# Side-chain changes in a minibinder against a Streptomyces TetR-like protein

The target was a tetracycline repressor-like C-terminal domain-containing protein from Streptomyces, and the binder was a helical design of 67 residues.

Target sequence: MAELMRQWQERIADGIRTLRARELIPASVDVDRSAAALLAGVQGGVSIMMSTGSSAHLKAALDTGIEQLRSAKAVAERS

Starting binder: SLEEEVKEAAKKYPLIAAYFILMDNSLARIKNWGKKNGDKKEAKKMRKETKELFLKKMKELKEIIES

Here is the predicted structure of the unmutated complex.
Amino acid sequence: MAELMRQWQERIADGIRTLRARELIPASVDVDRSAAALLAGVQGGVSIMMSTGSSAHLKAALDTGIEQLRSAKAVAERS
Amino acid sequence: SLEEEVKEAAKKYPLIAAYFILMDNSLARIKNWGKKNGDKKEAKKMRKETKELFLKKMKELKEIIES
Repeated sequence: MAELMRQWQERIADGIRTLRARELIPASVDVDRSAAALLAGVQGGVSIMMSTGSSAHLKAALDTGIEQLRSAKAVAERS
Repeated sequence: SLEEEVKEAAKKYPLIAAYFILMDNSLARIKNWGKKNGDKKEAKKMRKETKELFLKKMKELKEIIES
């Protein structure tokens, strides 16, 4: 379980690095911190949904990651 | 279909592949929760919602990458 979650975080981080290399997000973005936040948010969001019946925390985790990318891209295009 | 479009995108983009893996794991966790708690109908509803959330976000991500 712990090794599998570490592997998932690494895959997320690699994906974010690819976007940084393509200049879709700023070079200053902390890739590993962002990947850890997404993983934790998804894992916790599913746990909360199973306890409460609400997908709101899962949605918030997914929305946050996307909105950061969308905002960075919009800024880059205006520059 | 949306799922097929996303599966093809996952072959091209590692971040989308990572989201797909997170989705599959989440669906499996909910299914096991439903079996353990004897609430398969609620688990099915949760899995449908979860799949829709993930597929929509992966489609949005594909659009950001490709725009």

The site was largely helical and hydrophobic. Binder helix 2 lay against target Trp8, Ile12, Leu38, Val46 and Met50, while helix 3 followed target Leu58, Leu62 and Ile66, passing the charged Asp63 and Arg70. All structures and binding effects here were computed, and none was measured experimentally.

## E49R

With E49R, predicted binding was preserved. Glu49 in binder helix 3 only grazed target Ser55, whereas arginine hydrogen-bonded to it. The new bond brought no clear benefit, and the starting design remained the running best.

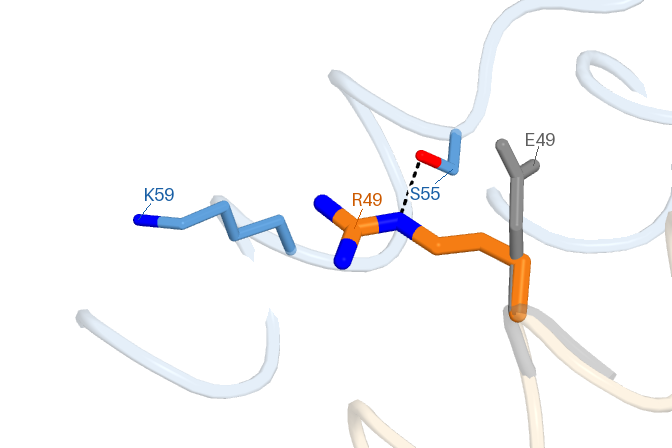
E49R beside target Ser55 and Lys59, with the old side chain gray, the new one orange and target residues blue. The close-ups each come from a single predicted structure, whose polar contacts are dashed; the discussion ignores those that don't recur across predictions.

## Y19R+L53R

For Y19R+L53R, the predicted outcome was a large loss of affinity. Binder Tyr19 had rested on target Leu38 and Leu62, and binder Leu53 on target Leu58 and Lys59. The variant could not be placed reliably. Charges probably suited this leucine-rich surface poorly, though neither change was tested alone.

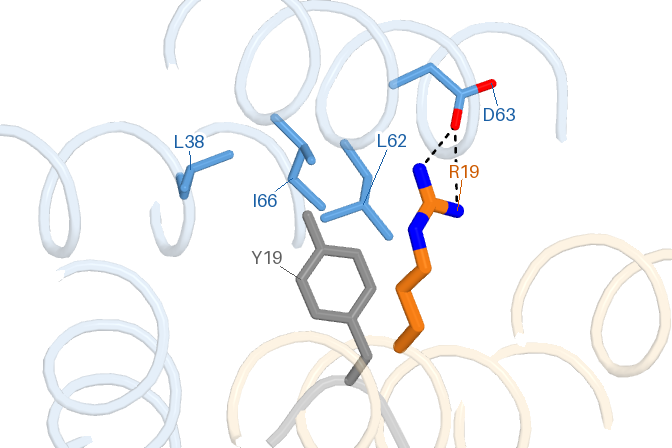
Y19R with target Leu38, Leu62, Asp63 and Ile66.

## F54M+I64P

In the F54M+I64P variant, the modelled interaction was greatly weakened. Binder Phe54 had spanned target Val42, Leu58 and Leu62, but methionine reached only Leu62. Proline lost the contact binder Ile64 had made with target Arg70. Thinner packing, a proline-disrupted helix 3, or both could have been responsible.

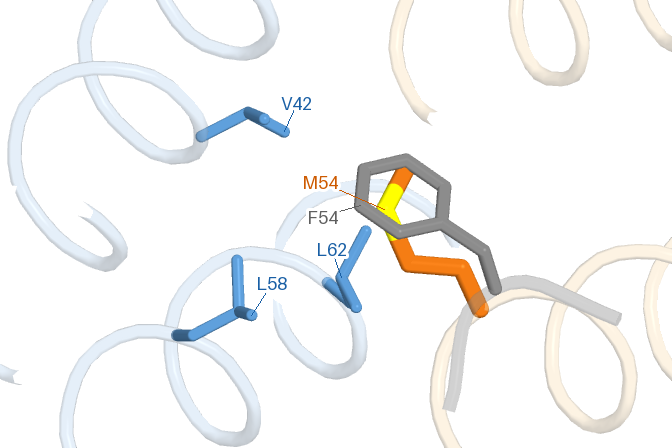
F54M with target Val42, Leu58 and Leu62.

## L61E

L61E was predicted to be neutral for binding. Binder position 61 traded packing against target Ile66 for a salt bridge to target Arg70, while helix 2 lost some hydrophobic contacts. Gains and losses may have cancelled, and the change was not kept.

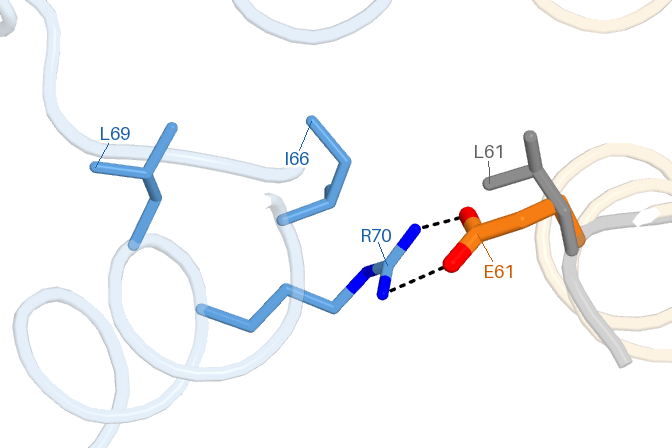
L61E with target Ile66, Leu69 and Arg70.

## R29I+I65R

Against the running best, R29I+I65R was judged far worse in predicted binding. Binder Arg29 had hydrogen-bonded to target Ser47 and the Gln43 backbone. Isoleucine, unable to make those bonds, lay against target Trp8 and Met50 instead. At binder position 65, arginine gave up packing on target Leu19 and only brushed Leu24. Either change could have driven the loss.

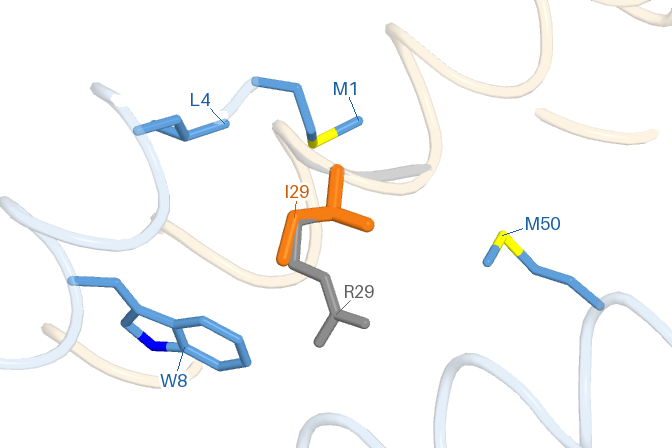
R29I with target Trp8 and Met50, the old binder laid onto the new pose.

## E60Q

The E60Q variant was predicted to bind about as well as the running best. Binder Glu60 had formed a salt bridge with target Arg70, while glutamine just skimmed target Ile66. That bridge apparently contributed little.

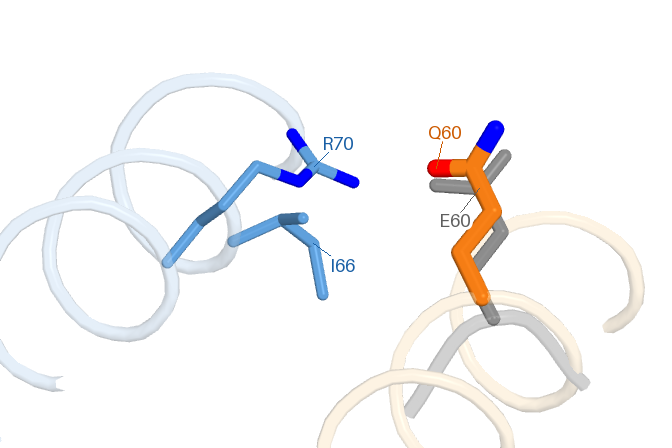
E60Q with target Ile66 and Arg70.

## L15M

With L15M, computed binding was preserved. Binder Leu15 had covered target Ile12, Gly15 and Ile16, and methionine shifted to Gly15, Ile16 and Leu19. Another hydrophobic side chain of similar size seemed to serve equally well, and leucine stayed.

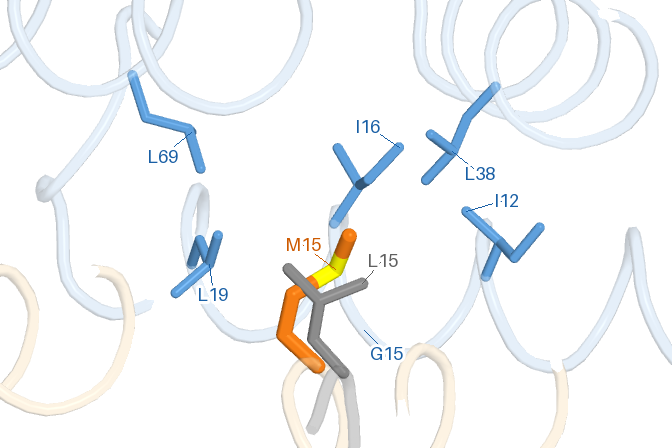
L15M with target Ile12, Gly15, Ile16 and Leu19.

## A18L+F54R

For A18L+F54R, the prediction was a large drop in affinity. Binder Ala18 had sat against target Arg11 and Ile12. Leucine took over target Ile12, Gly15 and Ile16, which binder Leu15 lost. Meanwhile, binder Arg54 held no steady contact where phenylalanine had packed. Both crowding and a lost hydrophobic anchor were plausible causes.

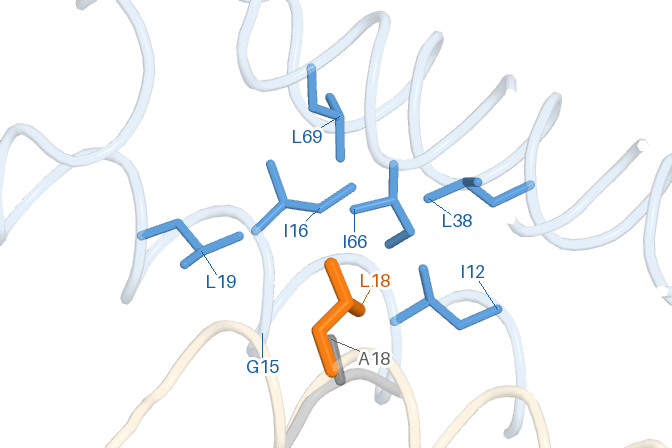
A18L with target Ile12, Gly15, Ile16 and Ile66, the old binder laid onto the new pose.

## N25Q+M46Q

In the N25Q+M46Q variant, the predicted interaction was strengthened. Binder Gln25 leaned on target Trp8, as asparagine had. Binder Met46 had packed against target Met49 and Met50, and glutamine stayed on Met49 while hydrogen-bonding to its backbone. An amide can satisfy a backbone group exposed near a helix end, which may have helped, but neither change was isolated. Both were carried forward in the new running best.

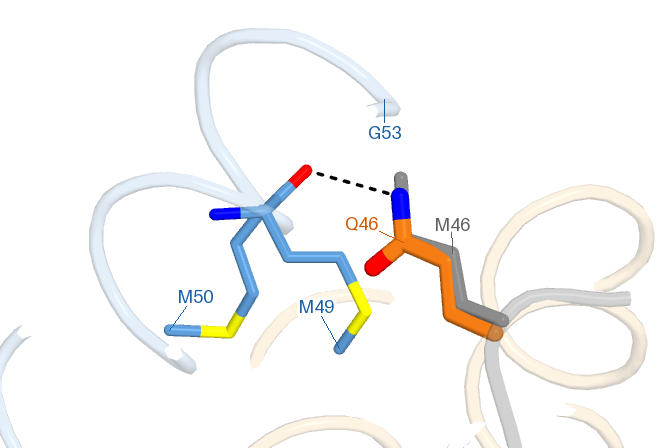
M46Q with target Met49, Met50 and Gly53.

## L22M

L22M was predicted to be unfavorable for binding. Methionine retained binder Leu22's contacts with target Ile12 and Leu38 and added Val42, while the binder Lys12 backbone lost a hydrogen bond to target Arg22. Branched leucine may have fitted better than flexible methionine, but the local contacts did not explain the loss.

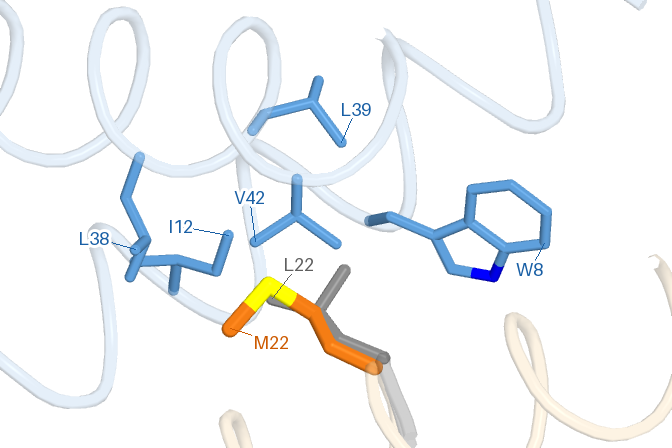
L22M with target Ile12, Leu38 and Val42.

## A18K+E60Y

Compared with the running best, A18K+E60Y was judged worse in modelled binding. Binder Lys18 touched target Arg11 and Ile12 as alanine had, but brought a positive charge near the arginine. Binder Tyr60 replaced the salt bridge to target Arg70 with packing on Ile66. Since that bridge had seemed dispensable in E60Q, lysine was a reasonable suspect, although tyrosine's bulk could also have mattered.

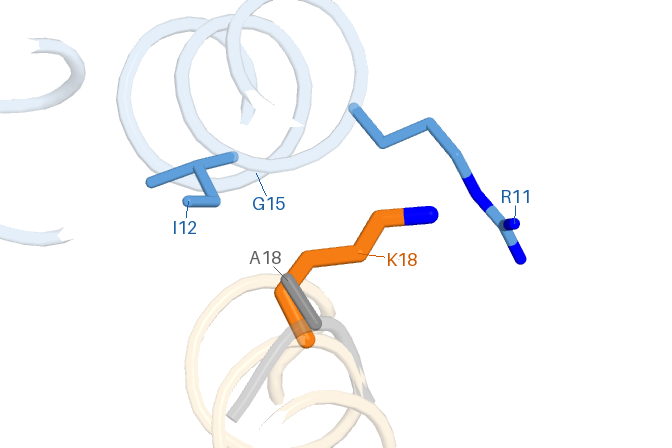
A18K with target Arg11, Ile12 and Gly15.

## L15E

The L15E variant was predicted to bind far worse. Glutamate formed a salt bridge with target Arg22 but abandoned target Ile12 and Ile16, which binder Leu15 had covered. The ion pair apparently could not repay the lost hydrophobic packing.

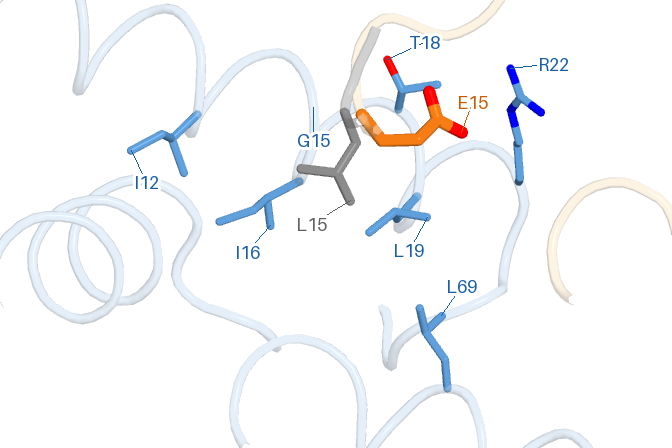
L15E with target Ile12, Ile16, Leu19 and Arg22.

## I21W+R29H

With I21W+R29H, predicted binding was preserved. Binder Trp21 kept isoleucine's contact with target Arg11 and added Trp8. Binder His29 lost arginine's hydrogen bonds to target Gln43 and Ser47 and settled against Met50. Either those bonds were dispensable or the tryptophan compensated. The pair was not kept.

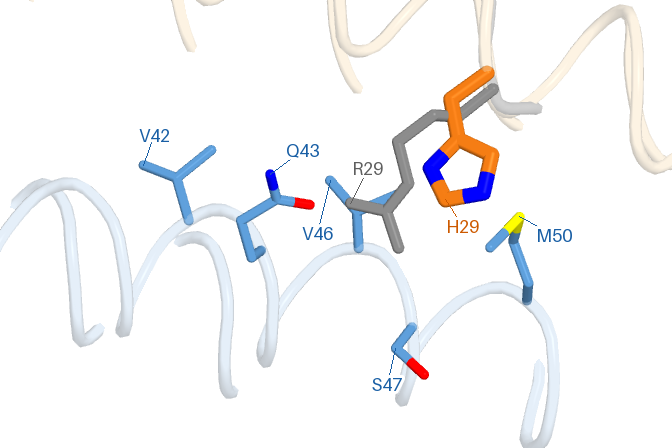
R29H with target Gln43, Val46, Ser47 and Met50.

## E49A

For E49A, the predicted outcome was essentially unchanged affinity. In the running best, binder Glu49 touched and hydrogen-bonded to target Ser55, whereas alanine had no lasting contact. As with E49R, bonding to this loop residue seemed to matter little.

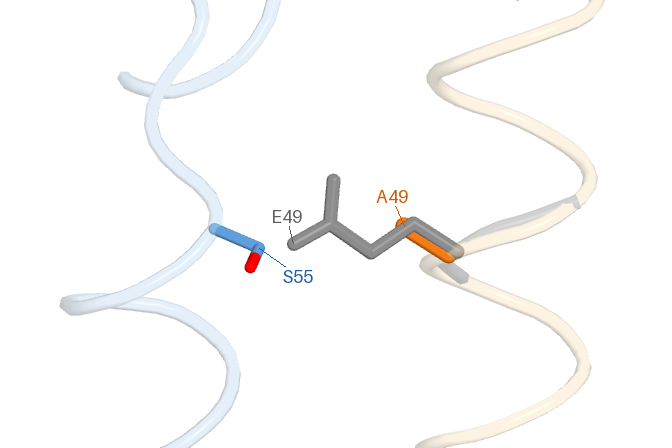
E49A with target Ser55.

## A18M+R29H

In the A18M+R29H variant, the computed interaction was sharply weakened. Binder Met18 left target Arg11 and reached Leu38, and binder Leu15 lost target Gly15 and Ile16. Binder His29 touched target Val46 and Ser47 without arginine's hydrogen bonds. Histidine had been tolerated alongside I21W, so crowding at position 18 was a plausible, unproven cause.

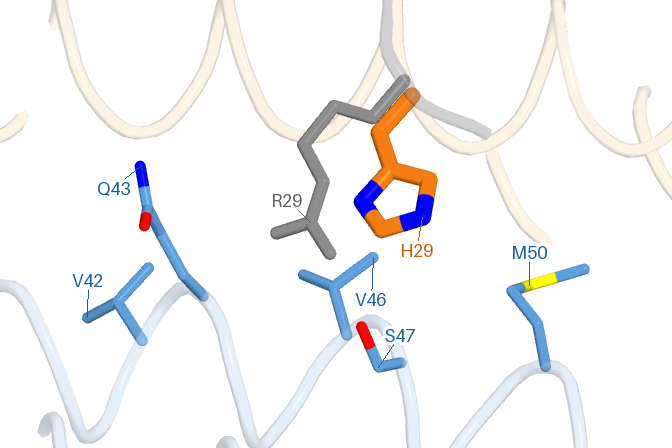
R29H with target Val42, Gln43, Val46 and Ser47.

## L15S

L15S was unfavorable for predicted binding. Serine still met target Gly15 and Leu19 but lost leucine's contacts with target Ile12 and Ile16. Together with L15M and L15E, this suggested that binder position 15 needed a sizeable nonpolar side chain.

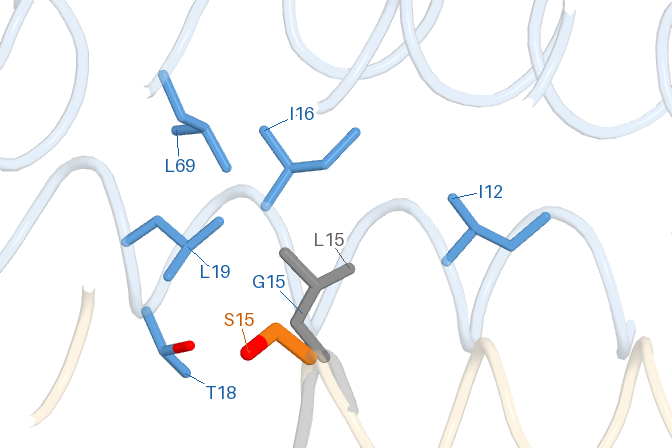
L15S with target Ile12, Gly15, Ile16 and Leu19.

## K57A

Set against the running best, K57A was judged better in predicted binding. Binder Lys57 had lain against target Leu62 and Ile66 and formed a salt bridge with Asp63. Alanine kept only Ile66, but binder Tyr19, Glu60 and Ile64 gained contacts with target Leu62, Ile66 and Leu69, respectively. A small, helix-favoring residue may have let its neighbors settle onto this hydrophobic stretch. K57A joined the running best.

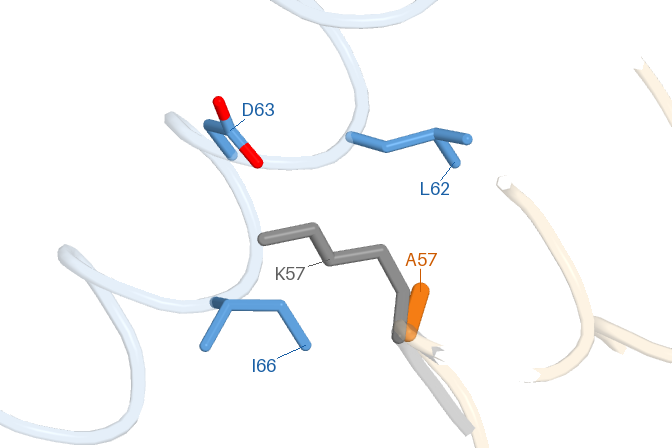
K57A with target Leu62, Asp63 and Ile66.

## A28K+E49A

The A28K+E49A variant was expected to bind about as well as the running best. Binder position 28 made no steady target contact before or after, and trimming binder Glu49 removed only glancing contacts with target Met49 and Ser55. Neither change was kept.

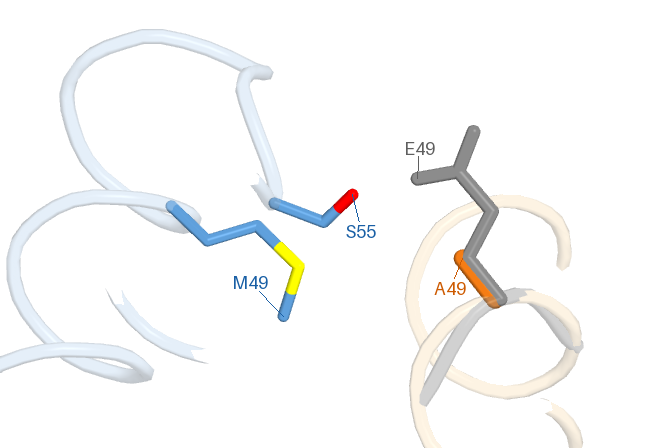
E49A with target Met49 and Ser55.

## The resulting design

The overall best was N25Q+M46Q+K57A, predicted to bind far better than the starting design, with a confidently modelled interface.

Final binder: SLEEEVKEAAKKYPLIAAYFILMDQSLARIKNWGKKNGDKKEAKKQRKETKELFLKAMKELKEIIES

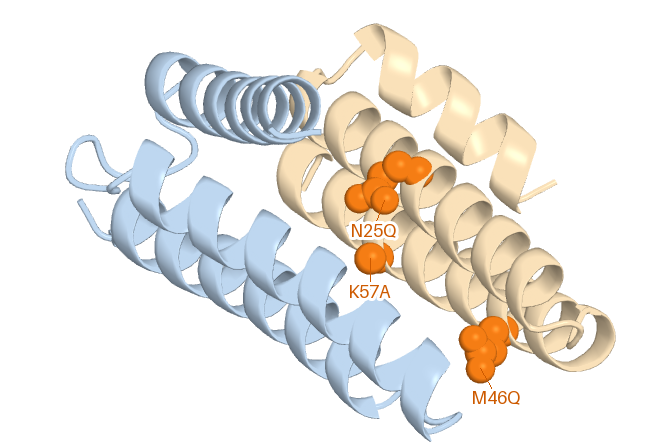
The final complex, with the target pale blue, the binder pale orange and the side chains changed by N25Q+M46Q+K57A as orange spheres.

## What this target wanted from a binder

The predictions favored a hydrophobic face across two helices. On binder helix 2, that meant leucine or methionine at position 15 and leucine over methionine at 22, facing the target's Ile12, Ile16 and Leu38 region. Binder Tyr19, Leu53 and Phe54 covered the target's leucines, although they were changed only in pairs. Binder Ile30 and Trp33 covered target Met50 and went untested.

The predictions also favored glutamines together at binder positions 25 and 46, and alanine at 57. Keeping binder Ala18 looked prudent, since every pair that enlarged it fared worse. Binder Arg29 supplied hydrogen bonds, though histidine was tolerated alongside Trp21. Binder position 49 was permissive, and Gln60 and Glu61 were each acceptable.

The changes to avoid were glutamate or serine at binder position 15 and, less certainly, arginine on the hydrophobic face or proline in helix 3. A salt bridge alone was a poor guide to predicted affinity: L15E gained one and fared far worse, while K57A gave one up and improved.